Exploring replacements in a minibinder against a cupin barrel protein

The starting design was a 71-residue minibinder with two helices, set against a Cupin 2 conserved barrel domain-containing protein from a Rhodospirillales bacterium. Every structure and binding outcome described here was computed, not measured.

Target sequence: MADVAPSEASVPGEEEAHKDAENRIQSFKYTKPEDFEATKGIIRLCHSDILQGLVQVIKSGGENNLHFHEGMDTYWMVLKGRAAFYGPGDTLIAEYGPMEGLMMPREARYWFAKASDDEDLELLQIICYEDNINNTKRINTSKRKIPAGATPWFDATEDNAILDRSKRADINDR

Starting binder sequence: SRKLTGEEQARYDALYDEALADYLGQGERYVARVRRENPGLSEAEMQQVIEEEYADAKYQAEEEAMLLLFR

The binder's opening loop ran alongside the target's Ile162 to Arg165. Its first helix reached the target's Arg168 at one end and Arg138 to Arg144 at the other. Its second helix passed from the target's Lys143 to a patch including His47, Ile127 and Trp153. Each trial altered the best design so far, called the parent.

The first trial put isoleucine in place of the binder's Glu64 and threonine in place of Phe70, and the predicted interaction was severely undermined. In the parent's second helix, Glu64 had rested on the target's Asn135, and Phe70 against Arg44, His47 and Leu163. The variant had no reliable pose. Threonine probably could not fill the ring's space, though either replacement could have contributed.

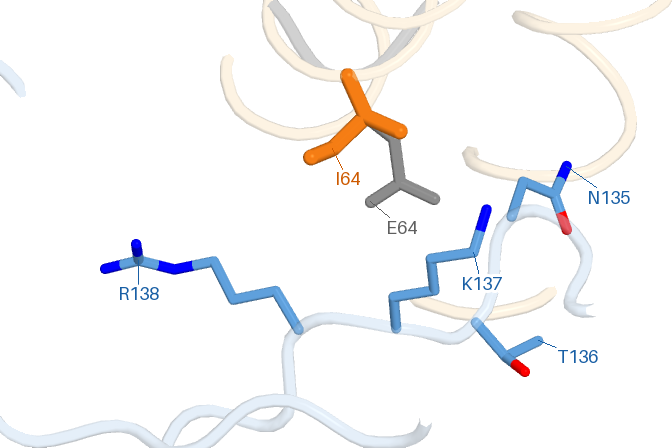
Isoleucine (orange) in place of Glu64 (gray), overlaid on the parent's pose near the target's Asn135 to Arg138 (blue). Throughout, dashed lines are the polar contacts of just the one model drawn; the discussion ignores those that don't recur across predictions.

Lysine in place of the binder's Asp13, with serine in place of Phe70, produced far looser predicted binding than the parent. Asp13, on the first helix, had formed a salt bridge with the target's Arg168, which a positive lysine would tend to repel. Serine also removed the ring at position 70, and no convincing pose emerged.

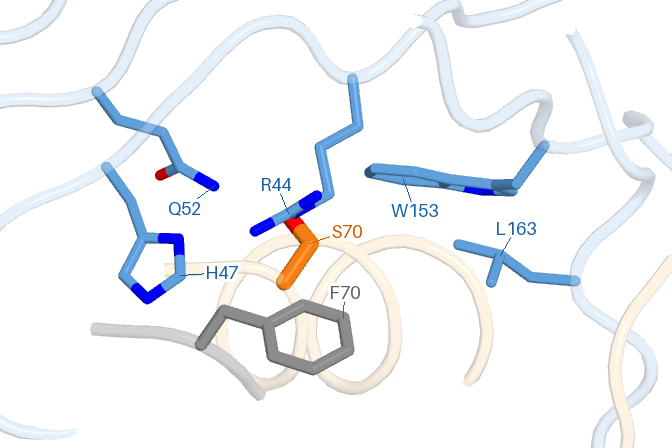
Serine in place of Phe70, overlaid on the parent's pose near the target's Arg44, His47 and Leu163.

In simulations, the binder with tyrosine in place of Leu4 and isoleucine in place of Ala19 was predicted to bind less favorably than the parent. The loop residue Leu4 had leaned on the target's Arg165, whereas tyrosine lay against Asp164 and hydrogen-bonded to its backbone. Position 19 made no lasting contact either way. The binder's Arg2 lost its salt bridge to the target's Glu158, but Asp22 gained one to Lys137, so the contacts offered no clear explanation.

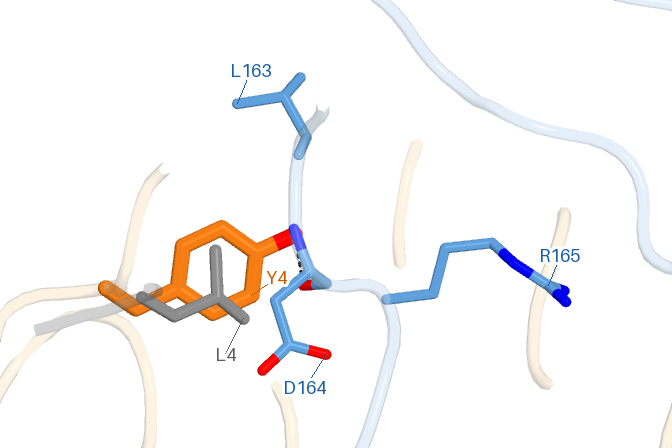
Tyrosine in place of Leu4, beside the target's Leu163, Asp164 and Arg165.

The verdict on serine in place of the binder's Asp56 and aspartate in place of Glu62 was improved predicted binding. Both sat on the second helix. Serine kept the packing against the target's Arg144 and Ile146. Glu62 had only grazed the target's Arg165, but the shorter aspartate formed a salt bridge with it and touched Ile171, suggesting a better-placed charge. The binder's Asp22 also paired with the target's Lys137. Neither replacement was tested alone, and both were carried into the new parent.

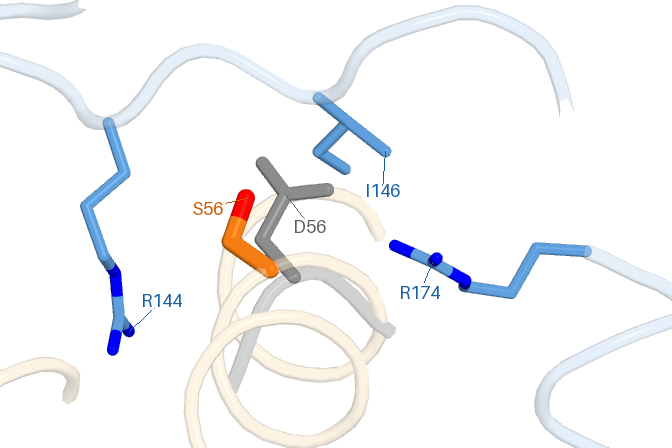
Serine in place of Asp56, near the target's Arg144, Ile146 and Arg174.

With glycine in place of the binder's Ala55 and lysine in place of Leu68, the modelled interaction was essentially undisturbed. Both original residues had only skimmed the target, as did the glycine. Lysine packed against the target's Ile133 and hydrogen-bonded to the Thr136 backbone, while the binder's Arg71 lost hold of the target's Asp49. These changes may have canceled out, and the parent was kept.

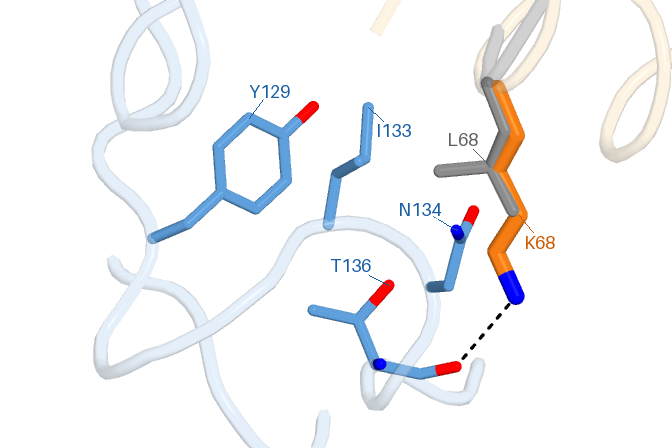
Lysine in place of Leu68, near the target's Tyr129, Ile133 and Thr136.

Tyrosine in place of the binder's Glu53, with serine in place of Ala55, gave much looser computed binding and no dependable pose. Glu53 had formed a salt bridge with the target's Arg144, which neutral tyrosine cannot reproduce. Since Ala55 had hardly touched the target and had tolerated glycine, the lost charge seemed the likelier cause.

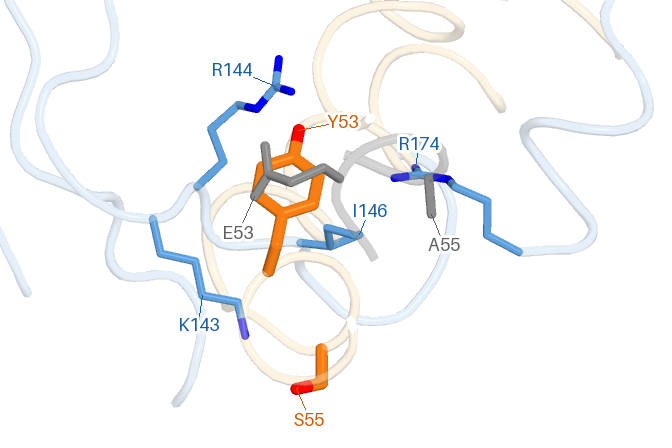
Tyrosine in place of Glu53 and serine in place of Ala55, overlaid on the parent's pose near the target's Lys143, Arg144 and Ile146.

The binder carrying glutamate in place of Met66 and arginine in place of Leu68 was expected from simulations to bind far less favorably. Met66 had nestled against the target's Trp153, Leu163 and Arg165, while Leu68 was peripheral. The pose shifted, neither new residue held a contact, and the binder's opening loop lost several interactions. A charge probably suited the largely oily site around position 66 poorly.

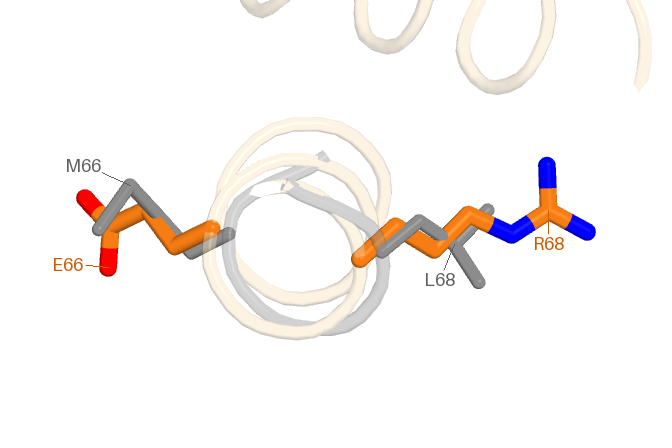
Glutamate in place of Met66 and arginine in place of Leu68, with the parent overlaid on the variant's pose.

For isoleucine in place of the binder's Asp17 and alanine in place of Leu67, the prediction was greatly reduced binding. Asp17 had paired with the target's Arg168, and Leu67 had packed against Ile127 and Trp153. The binder adopted another pose, with neither position steadily engaged. Losing the charge, the hydrophobic bulk or both could explain this.

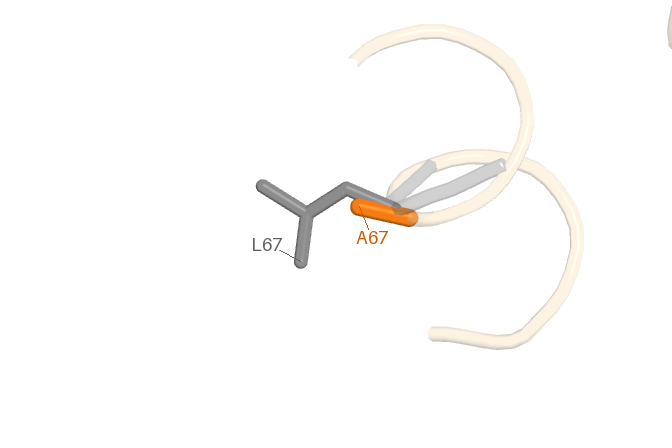
Alanine in place of Leu67, with the parent overlaid on the variant's pose.

With glutamine in place of the binder's Tyr16 and serine in place of Met66, the predicted interaction was badly undermined. Tyr16 had lain against the target's Arg168 and Ile171. Both replacements traded a broad packing surface for a smaller polar group, which may be why no reliable pose was found.

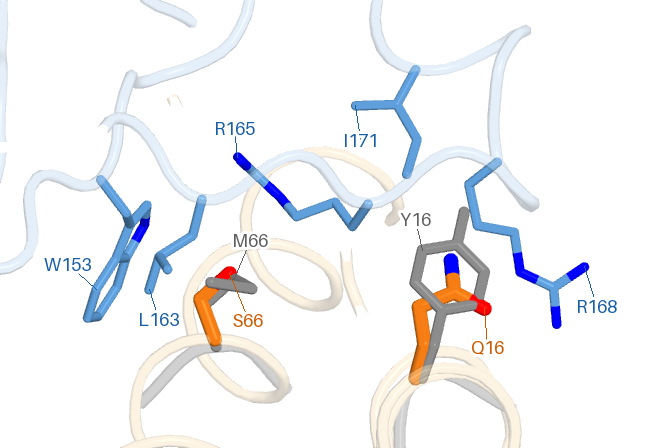
Glutamine in place of Tyr16 and serine in place of Met66, overlaid on the parent's pose near the target's Trp153, Leu163, Arg168 and Ile171.

Leucine in place of the binder's Asp62, with aspartate in place of Glu64, produced far looser modelled binding. The pose changed, and neither residue kept a steady contact. Glu64 had only brushed the target in this parent, so the loss of Asp62's salt bridge to the target's Arg165 was the more plausible cause.

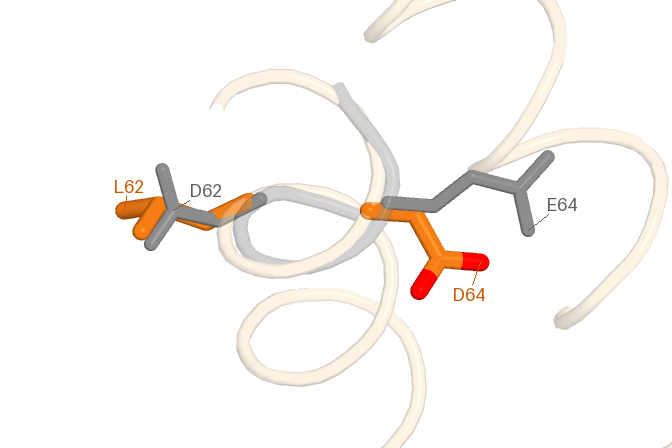
Leucine in place of Asp62 and aspartate in place of Glu64, with the parent overlaid on the variant's pose.

In simulations, tyrosine in place of the binder's Arg2 and arginine in place of Tyr59 made predicted binding less favorable. Position 2 kept its backbone hydrogen bonds to the target's Ile162 and Asp164, which need no particular side chain, but lost the salt bridge to Glu158. Arg59 still touched the target's Ile146 and reached Gly149 and Ala150, yet gave up the packing on Pro147 and the hydrogen bond to Thr151. Either loss may have mattered.

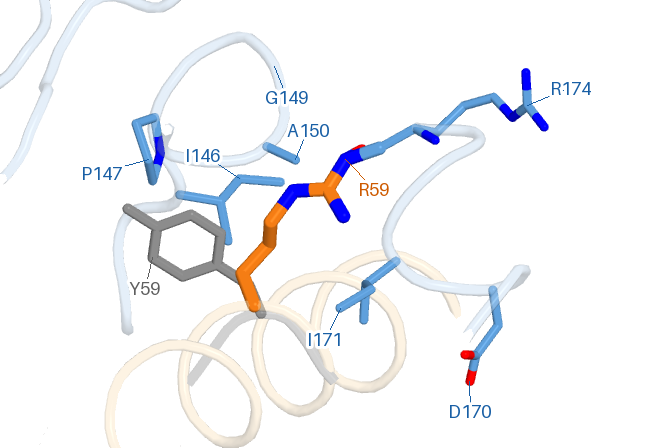
Arginine in place of Tyr59, near the target's Ile146, Pro147, Gly149 and Ala150.

The verdict on arginine in place of the binder's Glu63 and glutamate in place of Met66 was sharply reduced predicted binding, without a trustworthy pose. Glu63 had formed a salt bridge with the target's Lys40, so arginine would bring like charges together. Glutamate at position 66 had already accompanied a large decline, leaving the charge reversal's share uncertain.

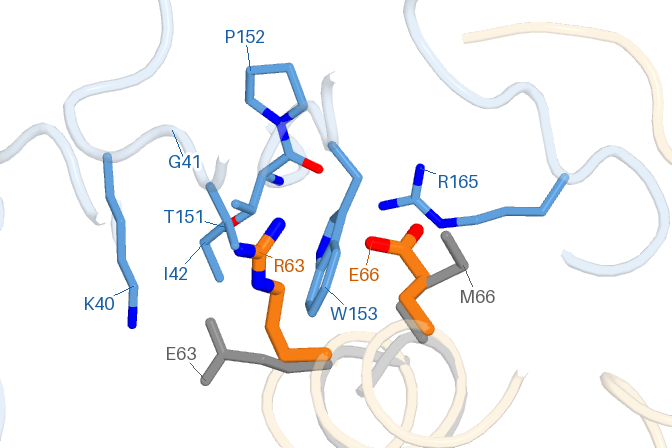
Arginine in place of Glu63 and glutamate in place of Met66, overlaid on the parent's pose near the target's Lys40, Trp153 and Arg165.

With phenylalanine in place of the binder's Glu52 and valine in place of Met66, the computed interaction was weakened. Phenylalanine exchanged a salt bridge with the target's Lys143 for packing against Lys143, Arg144 and Ile146. Valine still met the target's Trp153 and Arg165 but no longer reached Leu163. The decline was milder than with glutamate or serine at position 66, consistent with a preference for a hydrophobic side chain there.

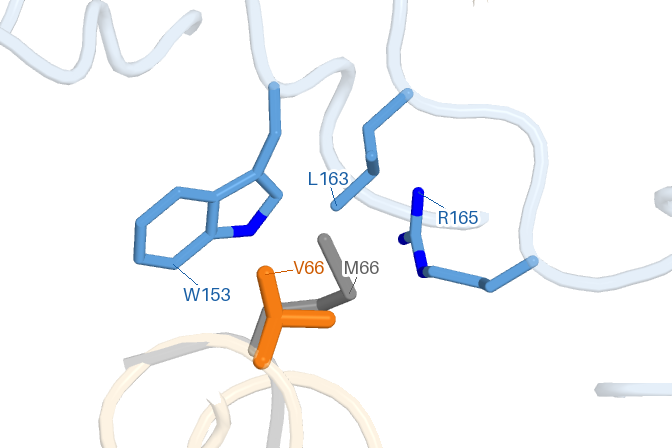
Valine in place of Met66, near the target's Trp153, Leu163 and Arg165.

Isoleucine in place of the binder's Gln26, with glutamate in place of Phe70, produced much looser predicted binding and no credible pose. Gln26, on the first helix, had hydrogen-bonded to the backbone of the target's Arg138 and Asn140, which an isoleucine side chain cannot do. Position 70 again lost its ring, so both replacements were suspect.

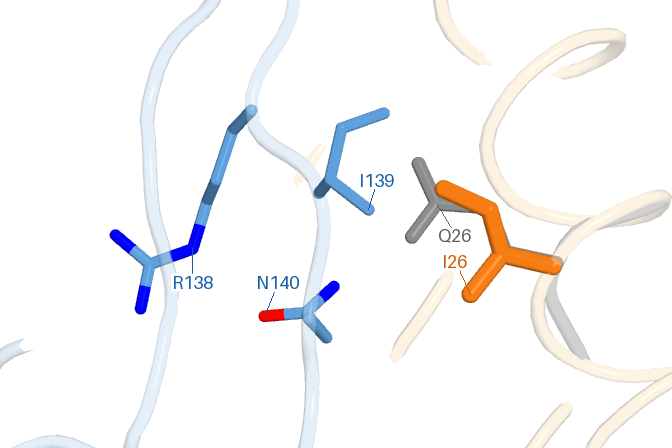
Isoleucine in place of Gln26, overlaid on the parent's pose near the target's Arg138, Ile139 and Asn140.

In simulations, the binder with glutamate in place of Arg29 and tryptophan in place of Phe70 was predicted to bind more favorably than the parent. Position 29 had no lasting target contact before or after. Tryptophan kept the packing on the target's Arg44 and His47 and the backbone hydrogen bond to His47, and exchanged contact with Leu163 for Leu45 and Cys46. The larger ring probably filled the site better, although an added negative charge could also have helped near this basic surface. Both replacements were kept.

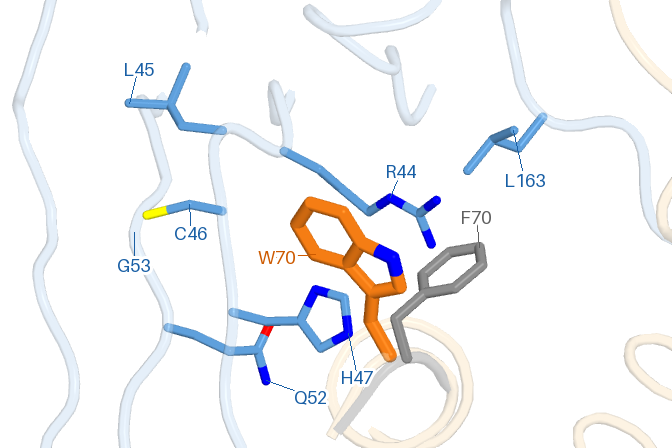
Tryptophan in place of Phe70, beside the target's Arg44, Leu45, Cys46 and His47.

That variant, carrying Glu29, Ser56, Asp62 and Trp70, was the best overall. It was predicted to bind far better than the starting design, with a confidently modelled interface.

Final binder sequence: SRKLTGEEQARYDALYDEALADYLGQGEEYVARVRRENPGLSEAEMQQVIEEEYASAKYQADEEAMLLLWR

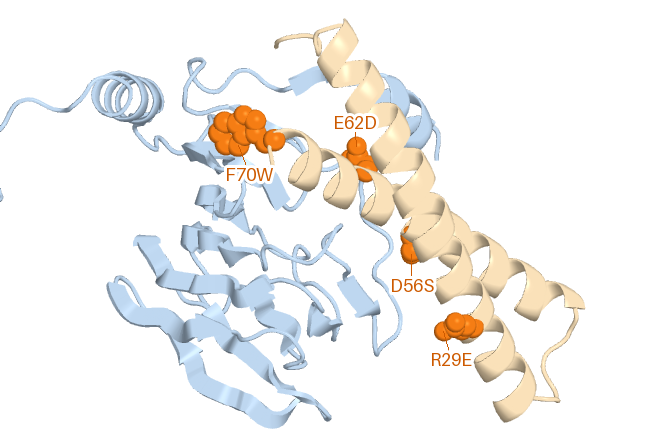
The final complex, with the target pale blue, the binder pale orange and the side chains that differ from the start as orange spheres.

The predictions favored a hydrophobic cluster at the end of the binder's second helix: a large aromatic at position 70 against the target's Arg44 to His47, methionine at 66 against Trp153 and Leu163, and leucine at 67 against Ile127 and Trp153. Around it, they favored acidic residues at binder positions 52, 53, 62 and 63, facing the target's Lys143, Arg144, Arg165 and Lys40 respectively. The binder's Arg2, Gln26 and Tyr59 supplied further polar contacts that appeared worth keeping.

Because replacements came in pairs, these individual preferences remained inferences. On that evidence, the predictions argued against putting small or charged side chains into the hydrophobic cluster, and against neutralizing or reversing the acids that face the target's lysines and arginines.